Interviewer: The surface this binder covers is a patch of strands and loops, rich in methionine and dotted with lysines and arginines, on a bacterial TfoX N-terminal domain-containing protein.

The target sequence is MTHSEILADRIRQALAHLFSVKEQKMIGGHSFMVNGKLCVGVYGSGDMLLRCDPKETDELLTRKGARWAEMNGKPMAKGWVLISSEGLTSQKDFDDWIGVALDFNRKRSQ

The starting design, a 78-residue minibinder, is DIRVVEKILFMILPYADQGEEGYREVREALRRAKRRGVDMDRFLEAIERLRDLAEEDEDYRRAYNHFRRFIRRLKREQ

Computed backbone of the complex, before any changes:
Amino acid sequence: MTHSEILADRIRQALAHLFSVKEQKMIGGHSFMVNGKLCVGVYGSGDMLLRCDPKETDELLTRKGARWAEMNGKPMAKGWVLISSEGLTSQKDFDDWIGVALDFNRKRSQ
Amino acid sequence: DIRVVEKILFMILPYADQGEEGYREVREALRRAKRRGVDMDRFLEAIERLRDLAEEDEDYRRAYNHFRRFIRRLKREQ
């Protein structure tokens, strides 16, 4: 399995307890839609793209492996973070990131 | 070209909830693809992959309707 496929499998396992998860796999990325909204994804060569609260983005960017999200060479708005493999090494860090994404997804789904 | 088509379809997923700025990015990419000779019918076919999302979520419904109309307009332009 490629690095991107391994990360996608980790995400799939982390979301397995949820209803209404759909995957969209395309050239460019592998997105996990929760309650009809993009929640997390695998971007490029294996970074995790994460949808989060725009108000929390600046703090999240201070965490290991986190950087400003870009699409097609241009920065995205606040509310998106890319996390490199360095930020996903430990299971705790990975689970914390998934928790961030799910917290925001629940807020949007009310 | 399937790669170009899929890359642009992928852009819609994160951009659909970012308002006009996100829509503009996708429209610009579609215009570039048309100028490069990519068949707009490929995009009309491909965007149907988002139908289930459009039925579930209002942001994707608006984006789906918007880009289908935009692609049809691009197809009519010579």

How does the binder sit there?

Designer: Every structure and binding outcome here is computed rather than measured. The binder's first helix lies across the target's Met26, Ile27 and Met71. Its third helix covers the target's Met33, and several of its acidic residues pair with the target's positive charges. Each trial mutates the current lead, initially this starting design.

Interviewer: Do alanine in place of Gln18 and glutamate in place of Ala29 make the binder stickier?

Designer: No, it is predicted to be far less sticky. Gln18, in a binder loop, rests against the target's Trp80, which alanine no longer reaches. Glu29, in the second helix, gains a hydrogen bond to the target's Asn72, but the binder's Leu9 and Leu13 come off the target's Met26. Either mutation could be responsible.

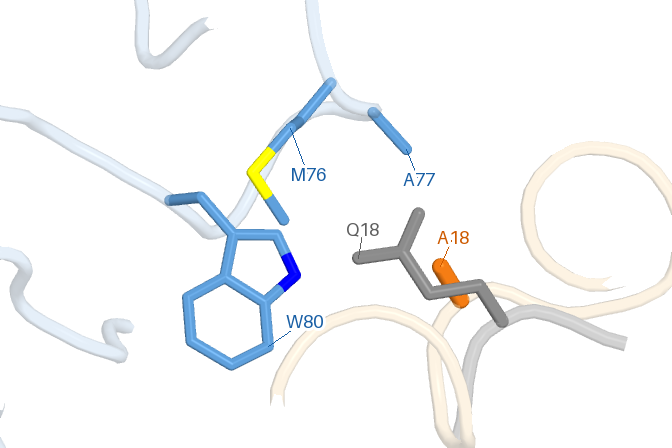
Alanine in place of Gln18 near the target's Met76, Ala77 and Trp80, with the old side chain gray, the new orange and the target blue. These views use one predicted model apiece and draw its polar contacts as dashes; the discussion ignores those that don't recur across predictions.

Interviewer: What happens to binding with glycine in place of both Gln18 and Asp57?

Designer: It likely drops sharply, and no reliable bound structure emerges. The mutations remove the contact with the target's Trp80 and Asp57's salt bridge to the target's Lys37. Glycine may also loosen both binder loops.

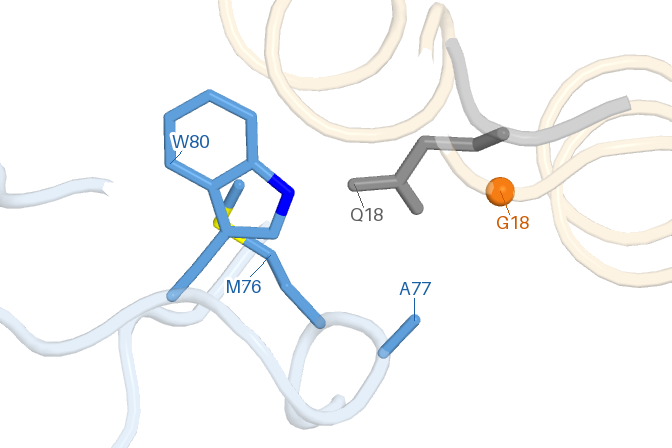
Glycine in place of Gln18, with the target's Met76, Ala77 and Trp80.

Interviewer: Are asparagine in place of Leu13 and arginine in place of Asp17 harmful or helpful to the complex?

Designer: Very harmful, by the prediction, which leaves the binder's placement uncertain. Leu13 touches the target's Met26, an oily neighbor ill suited to asparagine. Asp17, just past the first helix, pairs with the target's Arg51 and Arg108, which would presumably repel arginine.

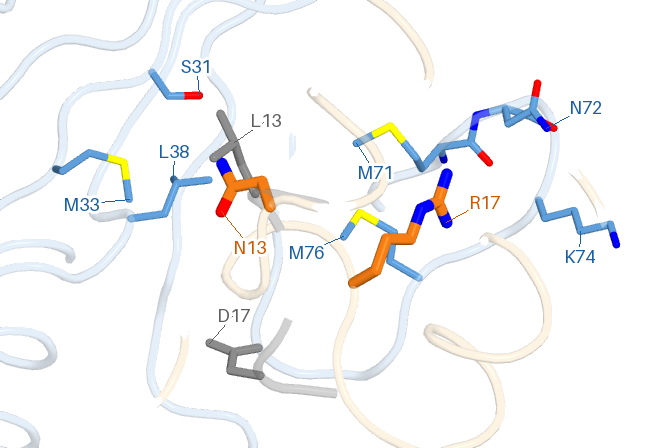
Asparagine in place of Leu13 and arginine in place of Asp17, overlaid on the lead's pose near the target's Met33, Leu38 and Met76.

Interviewer: Do valine in place of Glu6 and glutamate in place of Arg49 give a stickier binder?

Designer: No, a far less sticky one is expected, with no dependable pose. Glu6 hydrogen-bonds to the backbone of the target's Ile27, and Arg49, in the third helix, to that of the target's Lys25. Valine's side chain cannot hydrogen-bond, and glutamate reverses arginine's charge, so both links may be lost.

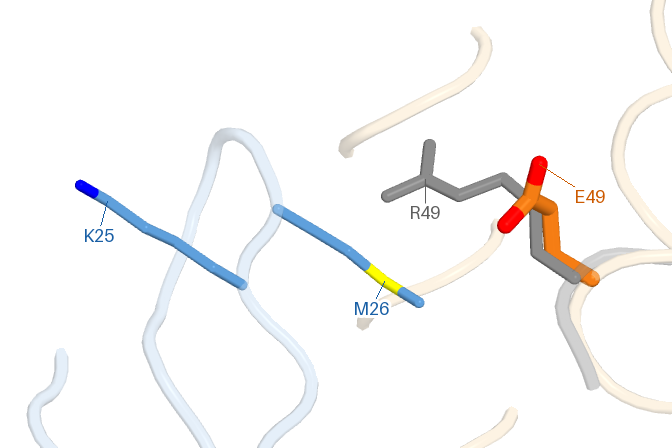
Glutamate in place of Arg49, overlaid on the lead's pose beside the target's Lys25 and Met26.

Interviewer: How does binding change with tyrosine in place of Asp17 and leucine in place of Asp57?

Designer: It likely falls steeply, and the model cannot settle on a complex. Both aspartates form salt bridges, together engaging the target's Arg51, Arg108 and Lys37. Larger, neutral side chains probably leave those charges without partners.

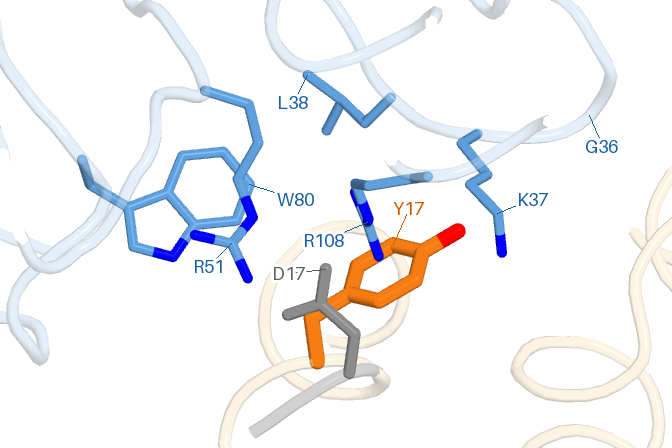
Tyrosine in place of Asp17, overlaid on the lead's pose near the target's Lys37, Arg51 and Arg108.

Interviewer: Do tyrosine in place of Phe10 and isoleucine in place of Arg49 harm or help?

Designer: They are predicted to do great harm, leaving no trustworthy pose. Phe10 nestles among the target's Met26, Gly28, Gly29, Tyr43 and Met71, where an added hydroxyl may fit awkwardly. Isoleucine cannot reproduce Arg49's hydrogen bond. This trial cannot separate those effects.

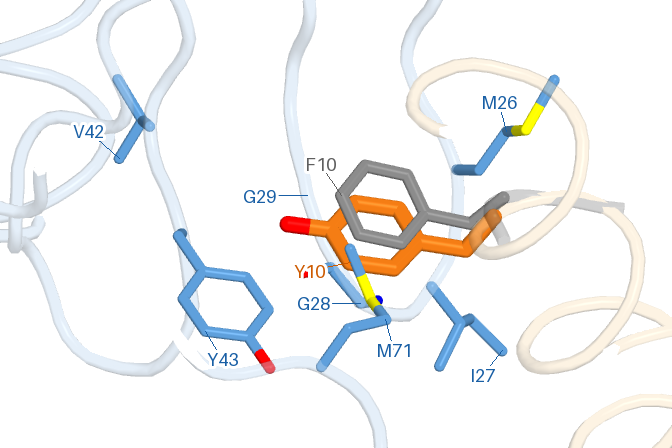
Tyrosine in place of Phe10, overlaid on the lead's pose among the target's Met26, Tyr43 and Met71.

Interviewer: Is the binder stickier with lysine in place of Arg49 and tryptophan in place of Glu56?

Designer: No, it is modelled as far less sticky, and its position becomes unclear. Lysine keeps Arg49's charge with a shorter reach. Tryptophan gives up Glu56's salt bridge to the target's Lys22 and may crowd the target's Gly36.

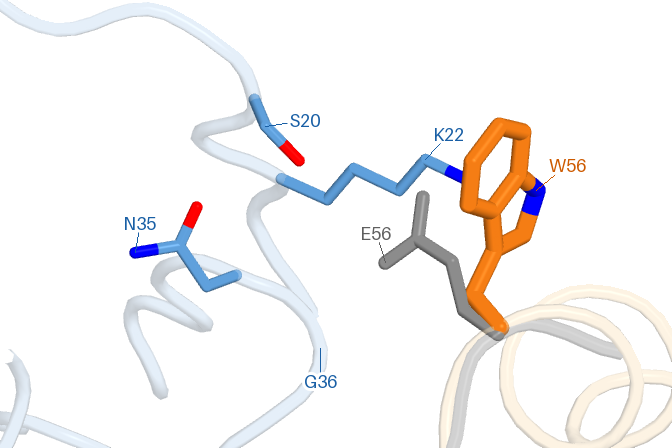
Tryptophan in place of Glu56, overlaid on the lead's pose near the target's Lys22 and Gly36.

Interviewer: What happens with asparagine in place of Glu25 and glycine in place of Asp59?

Designer: Binding likely goes far down, with no convincing complex to inspect. Glu25, in the second helix, pairs with the target's Lys74, and Asp59, in the fourth, with the target's Arg108. Both charges disappear, and glycine may also weaken its helix.

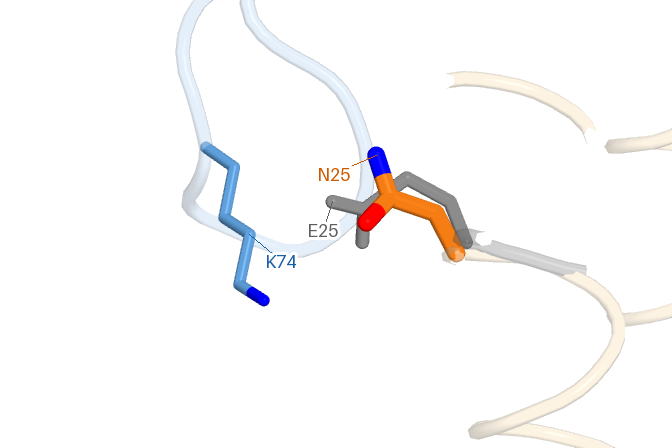
Asparagine in place of Glu25, overlaid on the lead's pose beside the target's Lys74.

Interviewer: Are isoleucine in place of Leu13 and valine in place of Pro14 harmful or helpful?

Designer: Helpful, the prediction says, and both are carried into the new lead. Where Leu13 touches only the target's Met26, isoleucine also reaches Gln24 and Met33. Valine keeps proline's contacts with the target's Met71, Met76 and Trp80, though not Leu38, and the binder's Gln18 gains a hydrogen bond to Trp80. Broader packing or a more regular helix without proline could explain the gain.

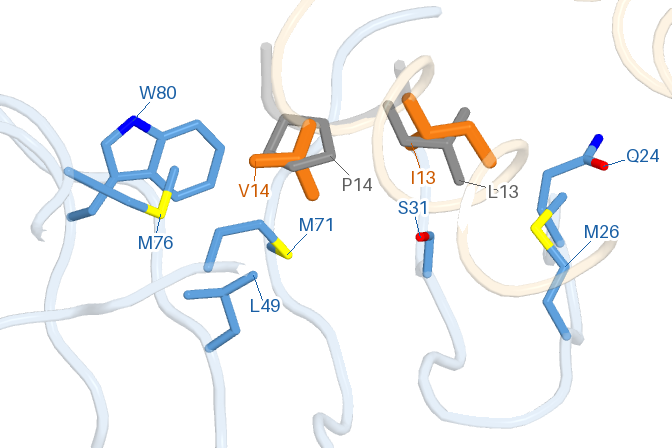
Isoleucine in place of Leu13 and valine in place of Pro14, with the target's Gln24, Met26, Met71 and Trp80.

Interviewer: Do methionine in place of Phe10 and leucine in place of Gln18 make this lead stickier?

Designer: No, the computed result is less sticky. Methionine keeps the ring's contact with the target's Tyr43 but loses Gly29 and Met71. Leucine only grazes the target's Trp80 and cannot hydrogen-bond to it. Being hydrophobic is apparently not enough, at one site or both.

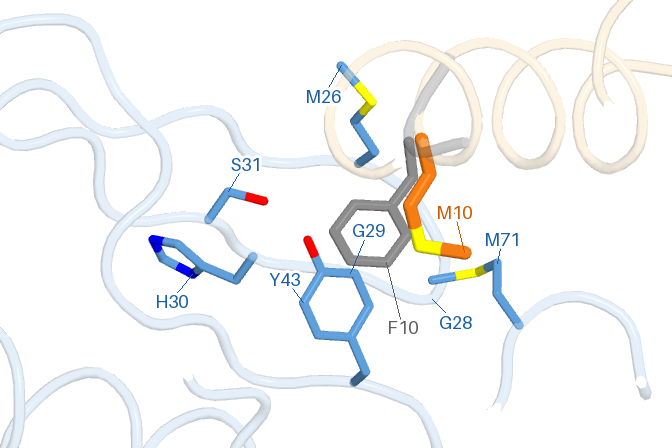
Methionine in place of Phe10, with the target's Gly29, Tyr43 and Met71.

Interviewer: Where does binding go with methionine in place of Glu6 and leucine in place of Val14?

Designer: Likely far down, with no credible pose. Methionine lacks the carboxylate suited to the backbone of the target's Ile27, and leucine may be too bulky for valine's niche among the target's Met71, Met76 and Trp80.

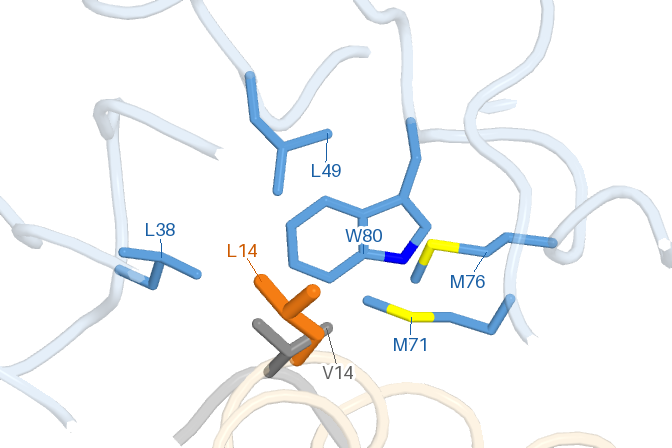
Leucine in place of Val14, near the target's Met71, Met76 and Trp80.

Interviewer: Are alanine in place of Leu9 and glycine in place of Asp57 bad or good for the complex?

Designer: Very bad, as modelled. Alanine still touches the target's Met26, but glycine loses the salt bridge to the target's Lys37. The binder's Ile2 and Arg3 also leave the target's Ile27, and new contacts elsewhere seem not to compensate.

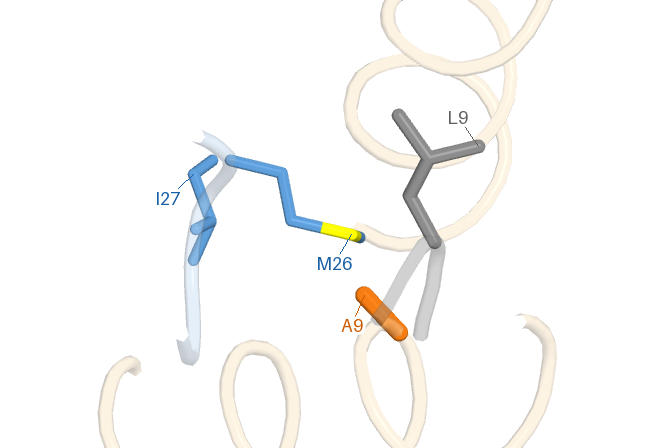
Alanine in place of Leu9, beside the target's Met26 and Ile27.

Interviewer: Do methionine in place of Glu25 and leucine in place of Glu56 add stickiness?

Designer: No, they are predicted to reduce it. The new side chains lie against the target's Lys74 and Lys22, respectively, but both salt bridges vanish. That suggests charge matters more here than mere touch.

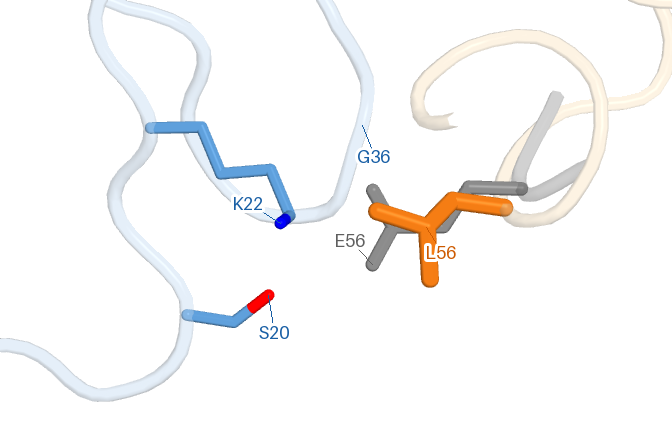
Leucine in place of Glu56, with the target's Ser20, Lys22 and Gly36.

Interviewer: What happens to binding with leucine in place of Ile2 and isoleucine in place of Arg49?

Designer: It likely stays put, and the current lead is kept. Leucine takes over the contact with the target's Ile27. Ile49 loses the hydrogen bond to the target's Lys25 and merely brushes Gln24 and Met26. That bond seems dispensable in this lead, so I would not blame Arg49's replacement alone for the earlier losses.

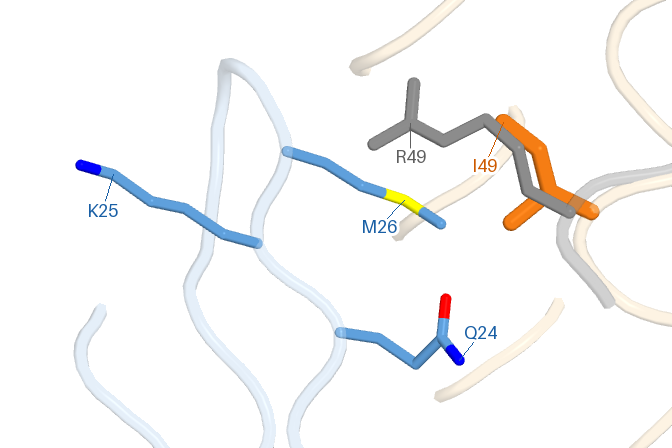
Isoleucine in place of Arg49, with the target's Gln24, Lys25 and Met26.

Interviewer: Are alanine in place of Leu53 and asparagine in place of Asp57 harmful or helpful?

Designer: Harmful, according to the prediction. Leu53, in the third helix, covers the target's Gln24 and Met33, while alanine hardly reaches Met33. Asparagine trades the salt bridge with the target's Lys37 for a hydrogen bond to Gly36's backbone. Lost packing and lost charge may both contribute.

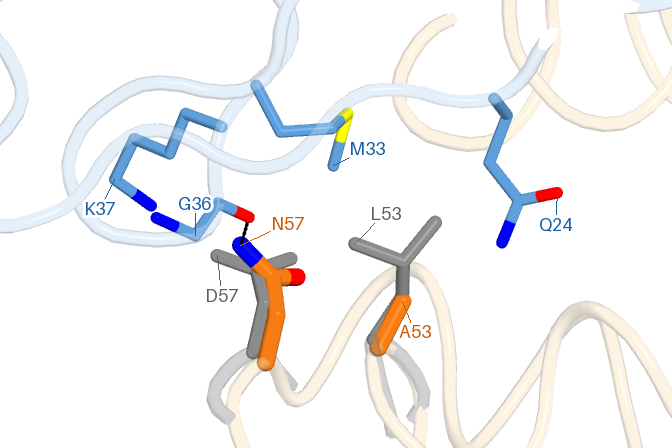
Alanine in place of Leu53 and asparagine in place of Asp57, with the target's Gln24, Met33, Gly36 and Lys37.

Interviewer: Do alanine in place of Leu9 and tyrosine in place of Phe10 make it stickier?

Designer: No, it is expected to be less sticky. Alanine still meets the target's Met26, and tyrosine retains the target's Gly29, Tyr43 and Met71, so the contacts do little to explain the decline.

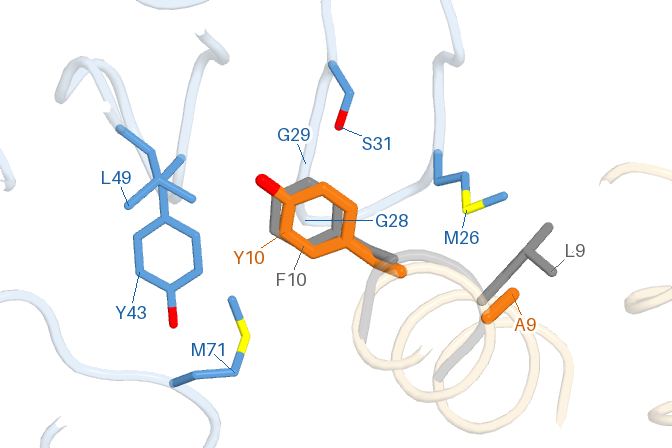
Alanine in place of Leu9 and tyrosine in place of Phe10, with the target's Met26, Gly29, Tyr43 and Met71.

Interviewer: What becomes of binding with aspartate in place of Glu6 and isoleucine in place of Leu53?

Designer: It likely goes up, and both mutations join the current lead. Aspartate preserves the hydrogen bond to the target's Ile27 backbone, and isoleucine still covers the target's Gln24 and Met33. The binder's Ile13 now reaches the target's Leu38 too. The fit may be snugger, but neither mutation can be credited alone.

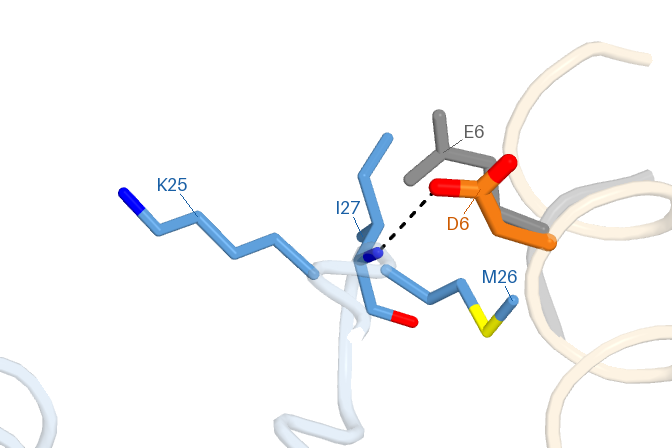
Aspartate in place of Glu6, with the target's Lys25, Met26 and Ile27.

Interviewer: Do lysine in place of Leu9 and aspartate in place of Glu25 hurt or help?

Designer: They are predicted to hurt. Lysine still touches the target's Met26, but brings charge to an oily spot. Aspartate keeps the salt bridge to the target's Lys74 while losing glutamate's packing against it, probably because it is shorter. The binder's Ile13 also slips off the target's Met33.

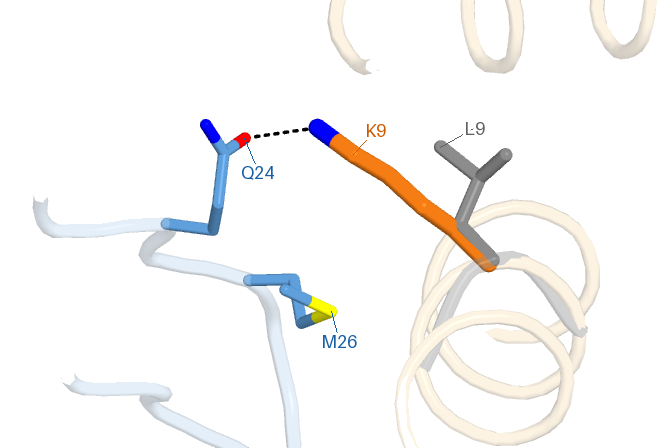
Lysine in place of Leu9, with the target's Gln24 and Met26.

Interviewer: Do glutamine in place of Asp57 and glutamate in place of Asp59 make the binder stickier?

Designer: No, less sticky, as computed. Glutamine exchanges the salt bridge to the target's Lys37 for a hydrogen bond to Asn35's backbone. Glu59 pairs with the target's Lys37 and Arg108, which Asp59 only skims in this lead, but the binder's Ile53 loses the target's Gln24. Extra salt bridges apparently do not guarantee a gain.

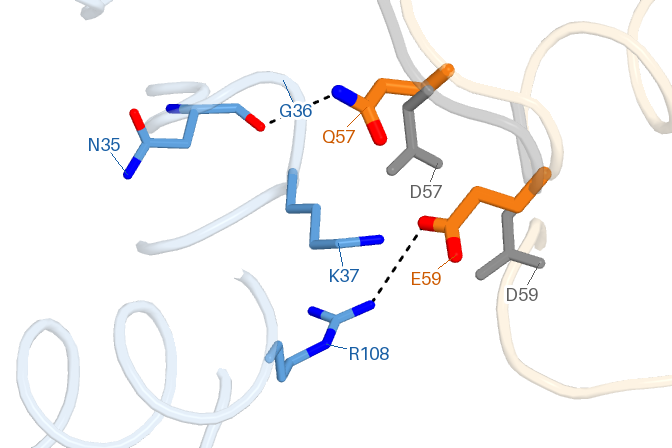
Glutamine in place of Asp57 and glutamate in place of Asp59, with the target's Asn35, Gly36, Lys37 and Arg108.

Interviewer: Which design is best overall?

Designer: The current lead, carrying Asp6, Ile13, Val14 and Ile53, has a confidently modelled interface and is predicted to bind better than the start.

Its sequence is DIRVVDKILFMIIVYADQGEEGYREVREALRRAKRRGVDMDRFLEAIERLRDIAEEDEDYRRAYNHFRRFIRRLKREQ

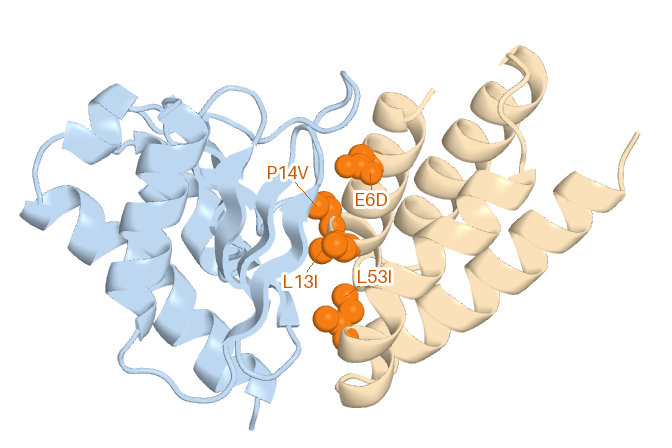
The final complex, with the target pale blue, the binder pale orange and side chains that differ from the start as orange spheres.

Interviewer: What does this target want from a binder?

Designer: The mutations come in pairs, so single-position preferences are inferences. The predictions favor a closely fitted hydrophobic face: the binder's Leu9, Phe10, Ile13 and Val14 over the target's Met26, Tyr43, Met71 and Trp80, with the binder's Ile53 over the target's Met33.

Around that face they favor acidic side chains. The binder's Asp17 meets the target's Arg51 and Arg108, and its Glu25, Glu56 and Asp57 meet the target's Lys74, Lys22 and Lys37, respectively. The binder's Asp6 and Gln18 supply hydrogen bonds to the target's Ile27 backbone and Trp80. Binder positions 2 and 49 appear more tolerant.

The predictions argue against neutralizing or reversing those acidic charges, putting glycine in the contacting loops, shrinking the hydrophobic side chains to alanine, or making them polar.